# A nanobody interface on a TetR family regulator

The site on this TetR family transcriptional regulator from Pseudomonadota is a helical surface where acidic side chains and an arginine lie among aliphatic ones. A binder must cover this mixed surface while offsetting the cost of taking water away from its charged groups.

Target sequence: MTTSSARSKASTPSKHPSSTGGAVQSEKARLVLAGARTVFLANGFSAATTDMIQQAAGVSKSTVYSHYPNKEALFVAVVEAECERFLRAVRKPKFPEERLADILNAMALAYLEIVLSRDGLALYRMIAAEAPRFPELGRRFYLAGPAAINNIVAETLEVASSKGELDLGSIGLDSAASLFVNMVRGEAQMQCVMHPDAPASAAQRDRWAKDAVTTFLRAFQKNS

Starting nanobody (VHH) sequence: QVQLVETGGGLVQAGGSLRLSCAASGSTSGLRAMGWFRQAPGKEREFVATILVALESTYYADSVKGRFTISRDNGKNMVYLQMHSLKPEDTAIYYCAAGLRARPYDIGAYDYWGQGTQVTVSS

A model of the two together, with the target as the first chain:
Amino acid sequence: MTTSSARSKASTPSKHPSSTGGAVQSEKARLVLAGARTVFLANGFSAATTDMIQQAAGVSKSTVYSHYPNKEALFVAVVEAECERFLRAVRKPKFPEERLADILNAMALAYLEIVLSRDGLALYRMIAAEAPRFPELGRRFYLAGPAAINNIVAETLEVASSKGELDLGSIGLDSAASLFVNMVRGEAQMQCVMHPDAPASAAQRDRWAKDAVTTFLRAFQKNS
Amino acid sequence: QVQLVETGGGLVQAGGSLRLSCAASGSTSGLRAMGWFRQAPGKEREFVATILVALESTYYADSVKGRFTISRDNGKNMVYLQMHSLKPEDTAIYYCAAGLRARPYDIGAYDYWGQGTQVTVSS
Repeated sequence: MTTSSARSKASTPSKHPSSTGGAVQSEKARLVLAGARTVFLANGFSAATTDMIQQAAGVSKSTVYSHYPNKEALFVAVVEAECERFLRAVRKPKFPEERLADILNAMALAYLEIVLSRDGLALYRMIAAEAPRFPELGRRFYLAGPAAINNIVAETLEVASSKGELDLGSIGLDSAASLFVNMVRGEAQMQCVMHPDAPASAAQRDRWAKDAVTTFLRAFQKNS
Repeated sequence: QVQLVETGGGLVQAGGSLRLSCAASGSTSGLRAMGWFRQAPGKEREFVATILVALESTYYADSVKGRFTISRDNGKNMVYLQMHSLKPEDTAIYYCAAGLRARPYDIGAYDYWGQGTQVTVSS
């Protein structure tokens, strides 16, 4: 609760760093994030407290504070963890010489796995409700999540452009990346947000991803 | 506003190995590519290797494929070039470069450059 700072009071003889000590501190940071995620999704940002997060994480107040100075930092870290999951999924492509269509399809599916998950949908509902009251929280959410995803997609598109596979024309790189992400998410997110008891099947996700990729490439792919 | 500092250059015998390091500091959040170029005496600066910041995809000049490996520290703006099976023709000044665009082969896409570090491969 009060402070979970990384101040390691002079406790046991193993105070100096060790491989076990490092693993324990890293595990406590993960527990704090998991607790924060649970608390935010159950209560919303405004009602969440670091006491609730400390209790959910099963760690001391000083541990929470040592890793995250306030609940805004915790919220941003929760969002960043989702983005990191996306990054991990797309960083392990088995297709360095793969067709652009296959690369984009893999990215689309990885993205849908995150945003259509139970927690992804709950996070979106929560921030959409809170952002009017907390515009700085909304801005930080956008930068840590959606903007970060757009930048990753932009990197892929820019490489493809540099290889002559795409012509983005007057749209430009940033707009093209945003359009791709929105074509992937748009109908899928709308349906799943509005129908929480009807999760999307694998076949539905495959169809949404394929349609977005096909449409995007029809618009921007250079002929071969 | 991005500063690049290379270390690890030196003299090495043919067939030997060397590891170059580059530290990026300053306003690094917008970087999309980090890599290495080299310039031998009397020649133009040429592409060696690049790693993309977000996806960590790697790109190599044909002349170094299979001998050089570029890598990046997770969560840090450190880039490494591990060089094996070095040849006298690898002798050059090696420059760390970083850019705001993901155009790995395009020297014009690299906005920031280090001072360079000399690599000399003797026979």

All structures and outcomes here are computed predictions, not experimental measurements. Numbering is sequential along each chain and follows no antibody scheme.

At the start, the binder's CDR2 lies against target R91 and E155, CDR3 against target E155, E158 and S162, and R32 of CDR1 reaches target N151, E158 and D174. Each variant mutates the running best binder and is compared with it.

## CDR2 and the helix around target E155

For L to G at position 52, the prediction in brief is much worse. Binder L52 rests against target E155, whereas the glycine variant cannot be placed reliably on the target. Glycine removes the side chain and frees the backbone, so both packing and loop shape may suffer. L52 stays.

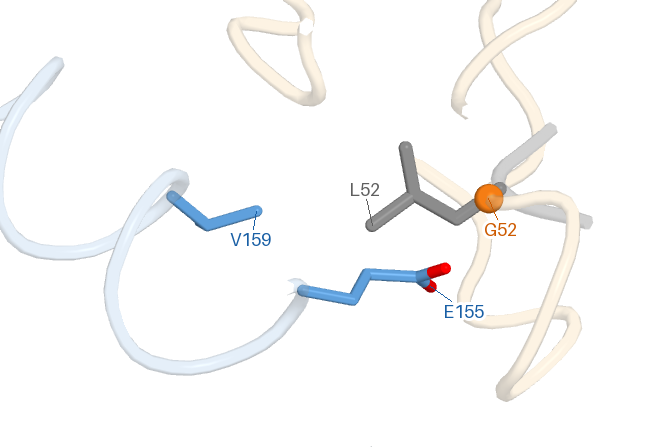
L to G at position 52, with the old side chain gray, the new one orange, and target E155 and V159 blue. The close-ups each come from a single predicted structure, whose polar contacts are dashed; the text counts only contacts that most of the models share.

What V to S at position 53 produces is tighter predicted binding. Valine only grazes target R91 and E155, while serine forms a backbone hydrogen bond to E155, although binder L55 loses its contact with target T156. Removing the branched valine may let the backbone settle closer. This variant becomes the running best.

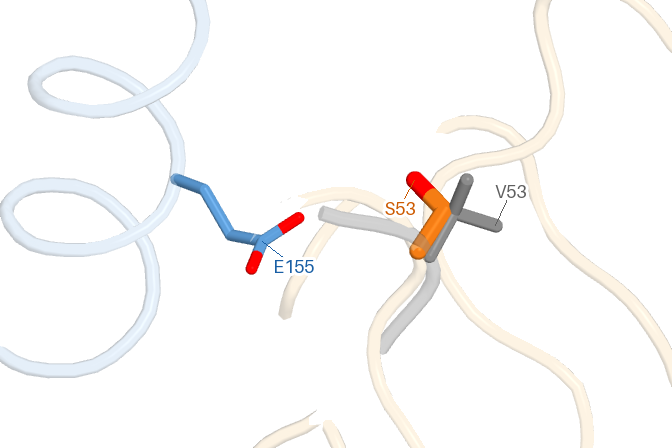
V to S at position 53, beside target E155.

S to Y at position 53 registers as a possible neutral change in predicted affinity. Tyrosine keeps the backbone bond to target E155. Binder A54 gains packing on that glutamate, and binder E56 loses its salt bridge to target R91. A contact made through the backbone may explain why such different side chains perform alike. S53 is retained.

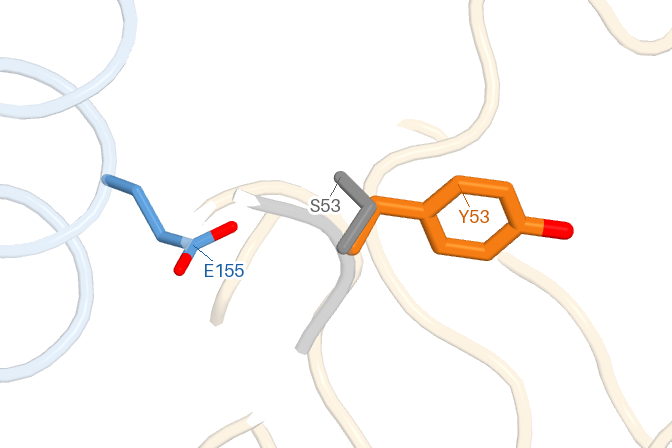
S to Y at position 53, beside target E155.

With Y to L at position 59, the modelled complex seems far more loosely bound. Tyrosine packs against target V159, but leucine only brushes target S162. The binder shifts, gaining CDR2 contacts with target E155 while losing CDR3 packing and the salt bridge from its R32 to target E158. The ring may help set the binding angle, and Y59 stays.

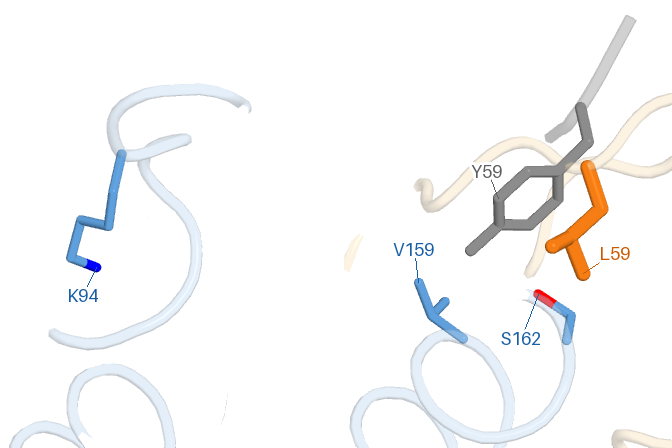
Y to L at position 59, with target K94, V159 and S162.

The model suggests that A to L at position 54 leaves affinity higher than before. Backbone bonds to target R91 and E155 persist, and packing extends from target I152 to include N151 and E155. The added nonpolar coverage appears to outweigh the loss of binder R32's links to target N151 and E158. L54 joins S53 in the running best.

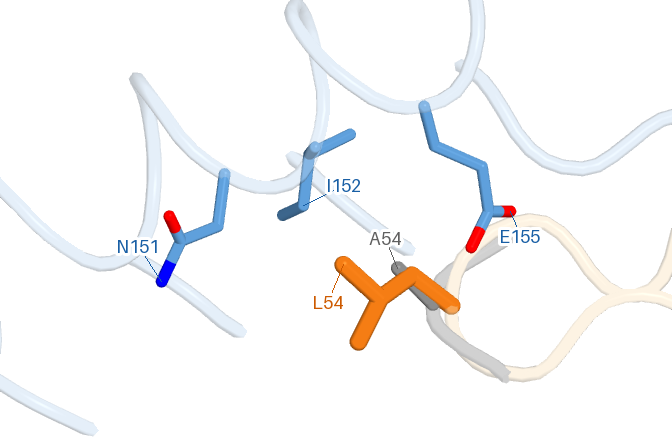
A to L at position 54, with target N151, I152 and E155.

## CDR3 and the CDR2 contact near target V90

Provided A to L at position 102 is present, the binder's hold is expected to tighten. Alanine contacts target E155, E158 and V159; in a shifted pose, leucine lies against target A154, E155 and L173. Binder R32 gains a salt bridge to target D174, while binder R103 leaves target E158 and S162. Reaching the nonpolar A154 and L173 plausibly drives the gain, and L102 is carried forward.

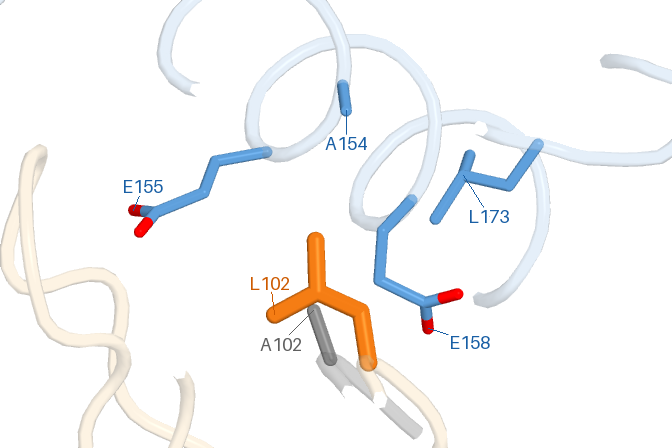
A to L at position 102, with the old binder laid onto the new pose near target A154, E155, E158 and L173.

In a word, Y to G at position 105 is predicted to be neutral. Tyrosine makes only marginal contact with target S162, and glycine has no persistent partner. Although the pose shifts, the ring seems to contribute little to the interface. The running best keeps Y105.

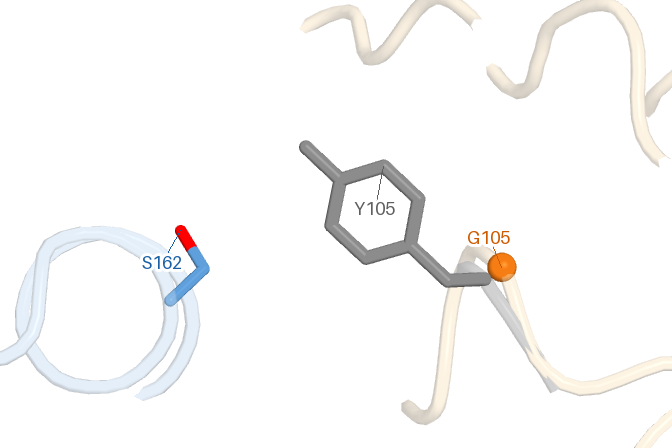
Y to G at position 105, near target S162.

L to R at position 55 produces weaker computed binding. Leucine packs among target V90, R91, I152, E155 and T156. In a shifted pose, arginine keeps the I152 packing and the backbone bond to E155, and hydrogen bonds to T156 and the V90 backbone. These polar contacts apparently do not repay the lost packing, so L55 stays.

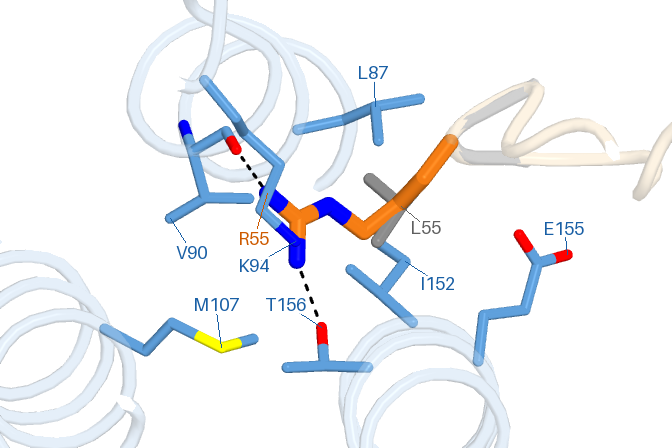
L to R at position 55, with target residues including V90, I152, E155 and T156.

P to E at position 104 is flagged for a possible large loss of predicted affinity. Proline sits against target E158, and the glutamate variant has no well-defined pose. Repulsion between the carboxylates is a plausible cause, as is losing proline's restraint on CDR3. P104 is retained.

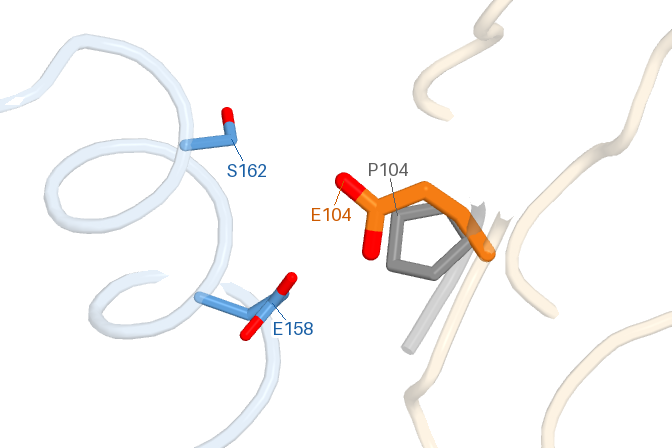
P to E at position 104, with target E158 and S162.

## The surface around target N151 and D174

With L to D at position 54, the predicted complex seems much more loosely bound. Leucine covers target N151, I152 and E155, but aspartate yields no dependable arrangement. It probably forces a negative charge against the nonpolar I152 and close to the acidic E155. L54 stays.

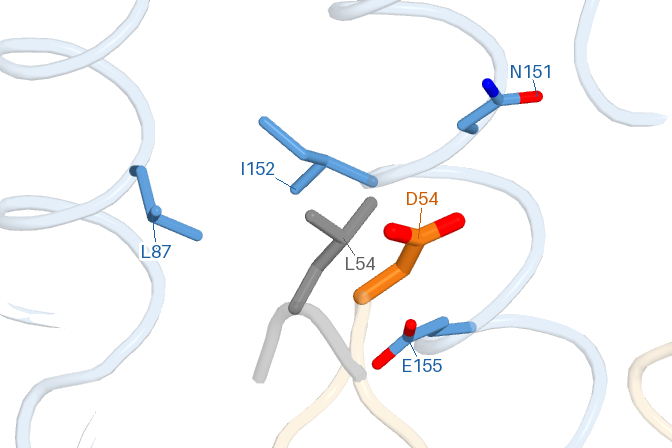
L to D at position 54, laid onto the earlier pose near target L87, N151, I152 and E155.

The model suggests that R to Q at position 32 leaves affinity far lower than before. The CDR1 arginine forms a salt bridge with target D174, and with glutamine the binder's placement becomes uncertain. A shorter, neutral side chain cannot reproduce that ion pair, which may anchor this side of the interface. R32 is kept.

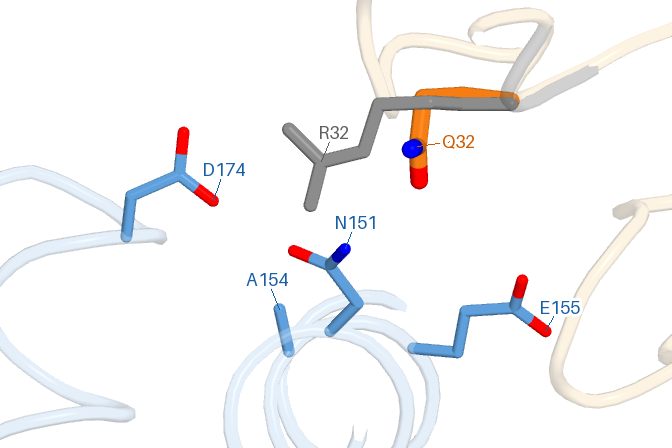
R to Q at position 32, laid onto the earlier pose near target N151, A154, E155 and D174.

Once L to R at position 102 is present, the binder's hold is expected to loosen sharply. Leucine's packing against target A154, E155 and L173 gives way to an unresolved pose. Despite the acidic residues nearby, this spot seems to need a nonpolar group, and arginine may also be too long. L102 remains.

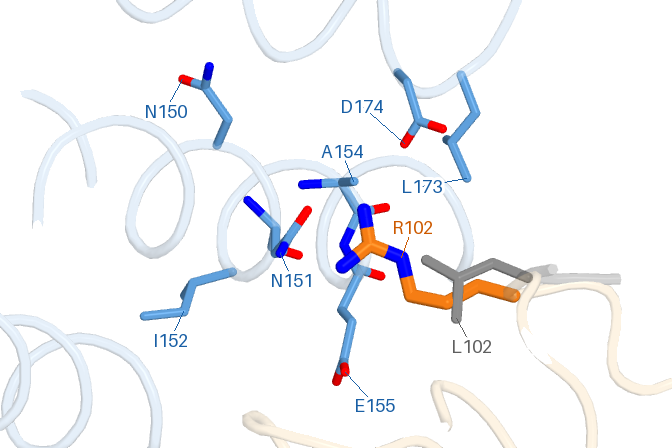
L to R at position 102, laid onto the earlier pose near target residues including A154, E155, L173 and D174.

## The tip of CDR2

Summed up briefly, L to E at position 55 is predicted to be much worse. Leucine spans target V90 and R91 on one side and I152, E155 and T156 on the other; glutamate gives no credible pose. Both charges fare poorly here, suggesting a need for nonpolar packing, and repulsion from target E155 may explain the heavier penalty for the acid. L55 stays.

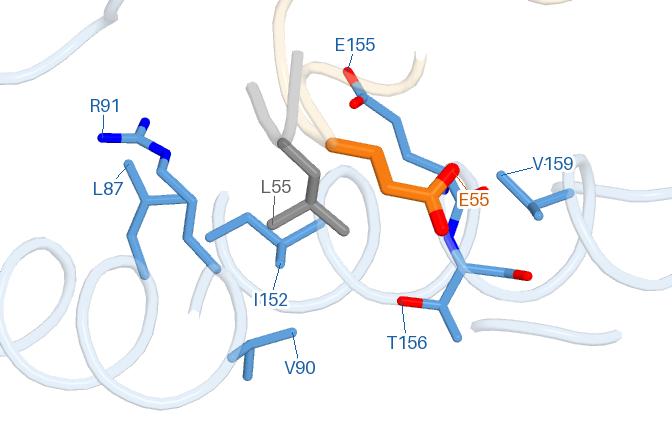
L to E at position 55, laid onto the earlier pose near target residues including V90, R91, I152 and E155.

What the reversion L to A at position 54 produces is weaker predicted binding. Alanine keeps the backbone bonds and the packing on target I152 and E155, but no longer reaches N151. As the pose shifts, binder E56 and S57 gain hydrogen bonds to target E155, binder S53 loses its own, and binder L55 withdraws from target R91 and T156. Leucine's bulk again appears useful, and it is retained.

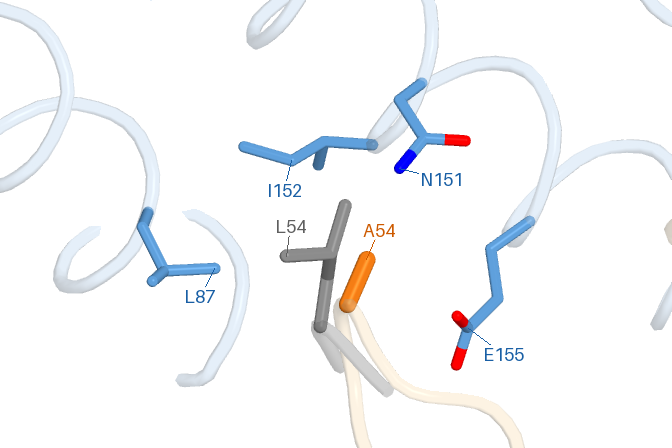
L to A at position 54, with target L87, N151, I152 and E155.

L to H at position 54 is flagged for a possible steep drop in modelled affinity. Leucine's packing and backbone bonds are replaced by a glancing contact with target E155, and the binder adopts a different pose. Size alone seems insufficient, since a rigid polar ring fares worse than small, nonpolar alanine. The running best is unchanged.

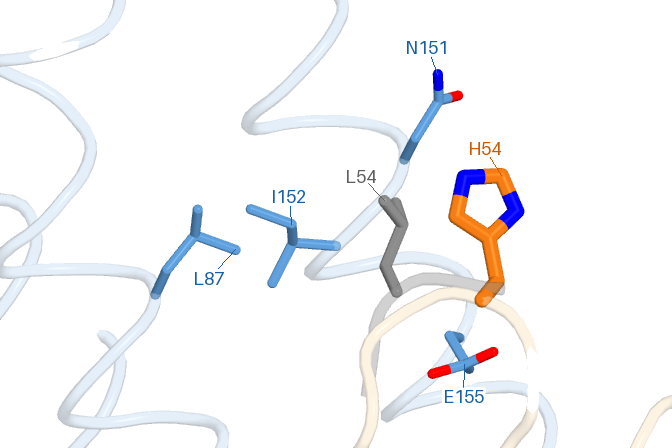
L to H at position 54, with target L87, N151, I152 and E155.

With E to D at position 56, the computed complex seems far more loosely bound. Glutamate only skims target E155, while aspartate has no lasting target contact and the binder sits differently. The contacts do not explain so large an effect from so conservative a mutation. E56 stays.

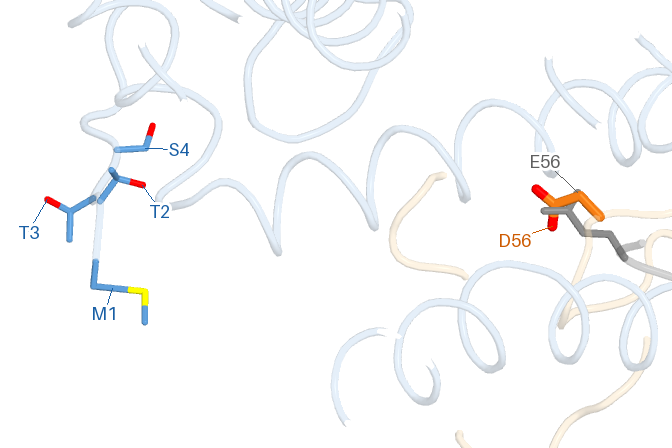
E to D at position 56, with target M1, T2, T3 and S4.

## The interface as a whole

The overall best design combines V to S at position 53, A to L at position 54 and A to L at position 102. It is predicted to bind far better than the starting design, with a confidently modelled interface.

Final sequence: QVQLVETGGGLVQAGGSLRLSCAASGSTSGLRAMGWFRQAPGKEREFVATILSLLESTYYADSVKGRFTISRDNGKNMVYLQMHSLKPEDTAIYYCAAGLRLRPYDIGAYDYWGQGTQVTVSS

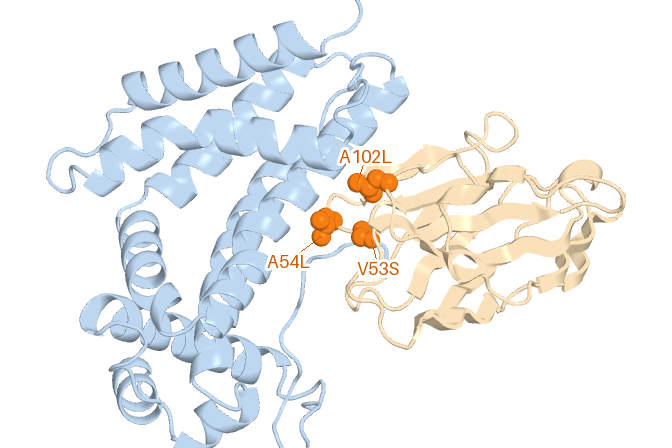
The final complex, with the target pale blue, the binder pale orange and the side chains that differ from the start as orange spheres.

The predictions favor a binder that surrounds target E155 with nonpolar side chains and backbone hydrogen bonds. Leucine is the preferred residue among those tried at binder positions 52, 54, 55 and 102. All of these touch E155, with L54 extending to target N151 and I152, L55 to target V90, R91, I152 and T156, and L102 to target A154 and L173. Around them, the predictions favor arginine at binder position 32 to pair with target D174, and proline at 104 against target E158.

Binder position 53 accepts serine or tyrosine, and 105 tolerates losing its ring. Binder Y59 and E56 are best kept, although neither is among the main final contacts. The changes to avoid are charge at 54, 55 or 102, histidine at 54, an acid at 104, and trimming the leucines at 52 or 54. Although the site is acidic, positive charge is favored only where it has a specific partner.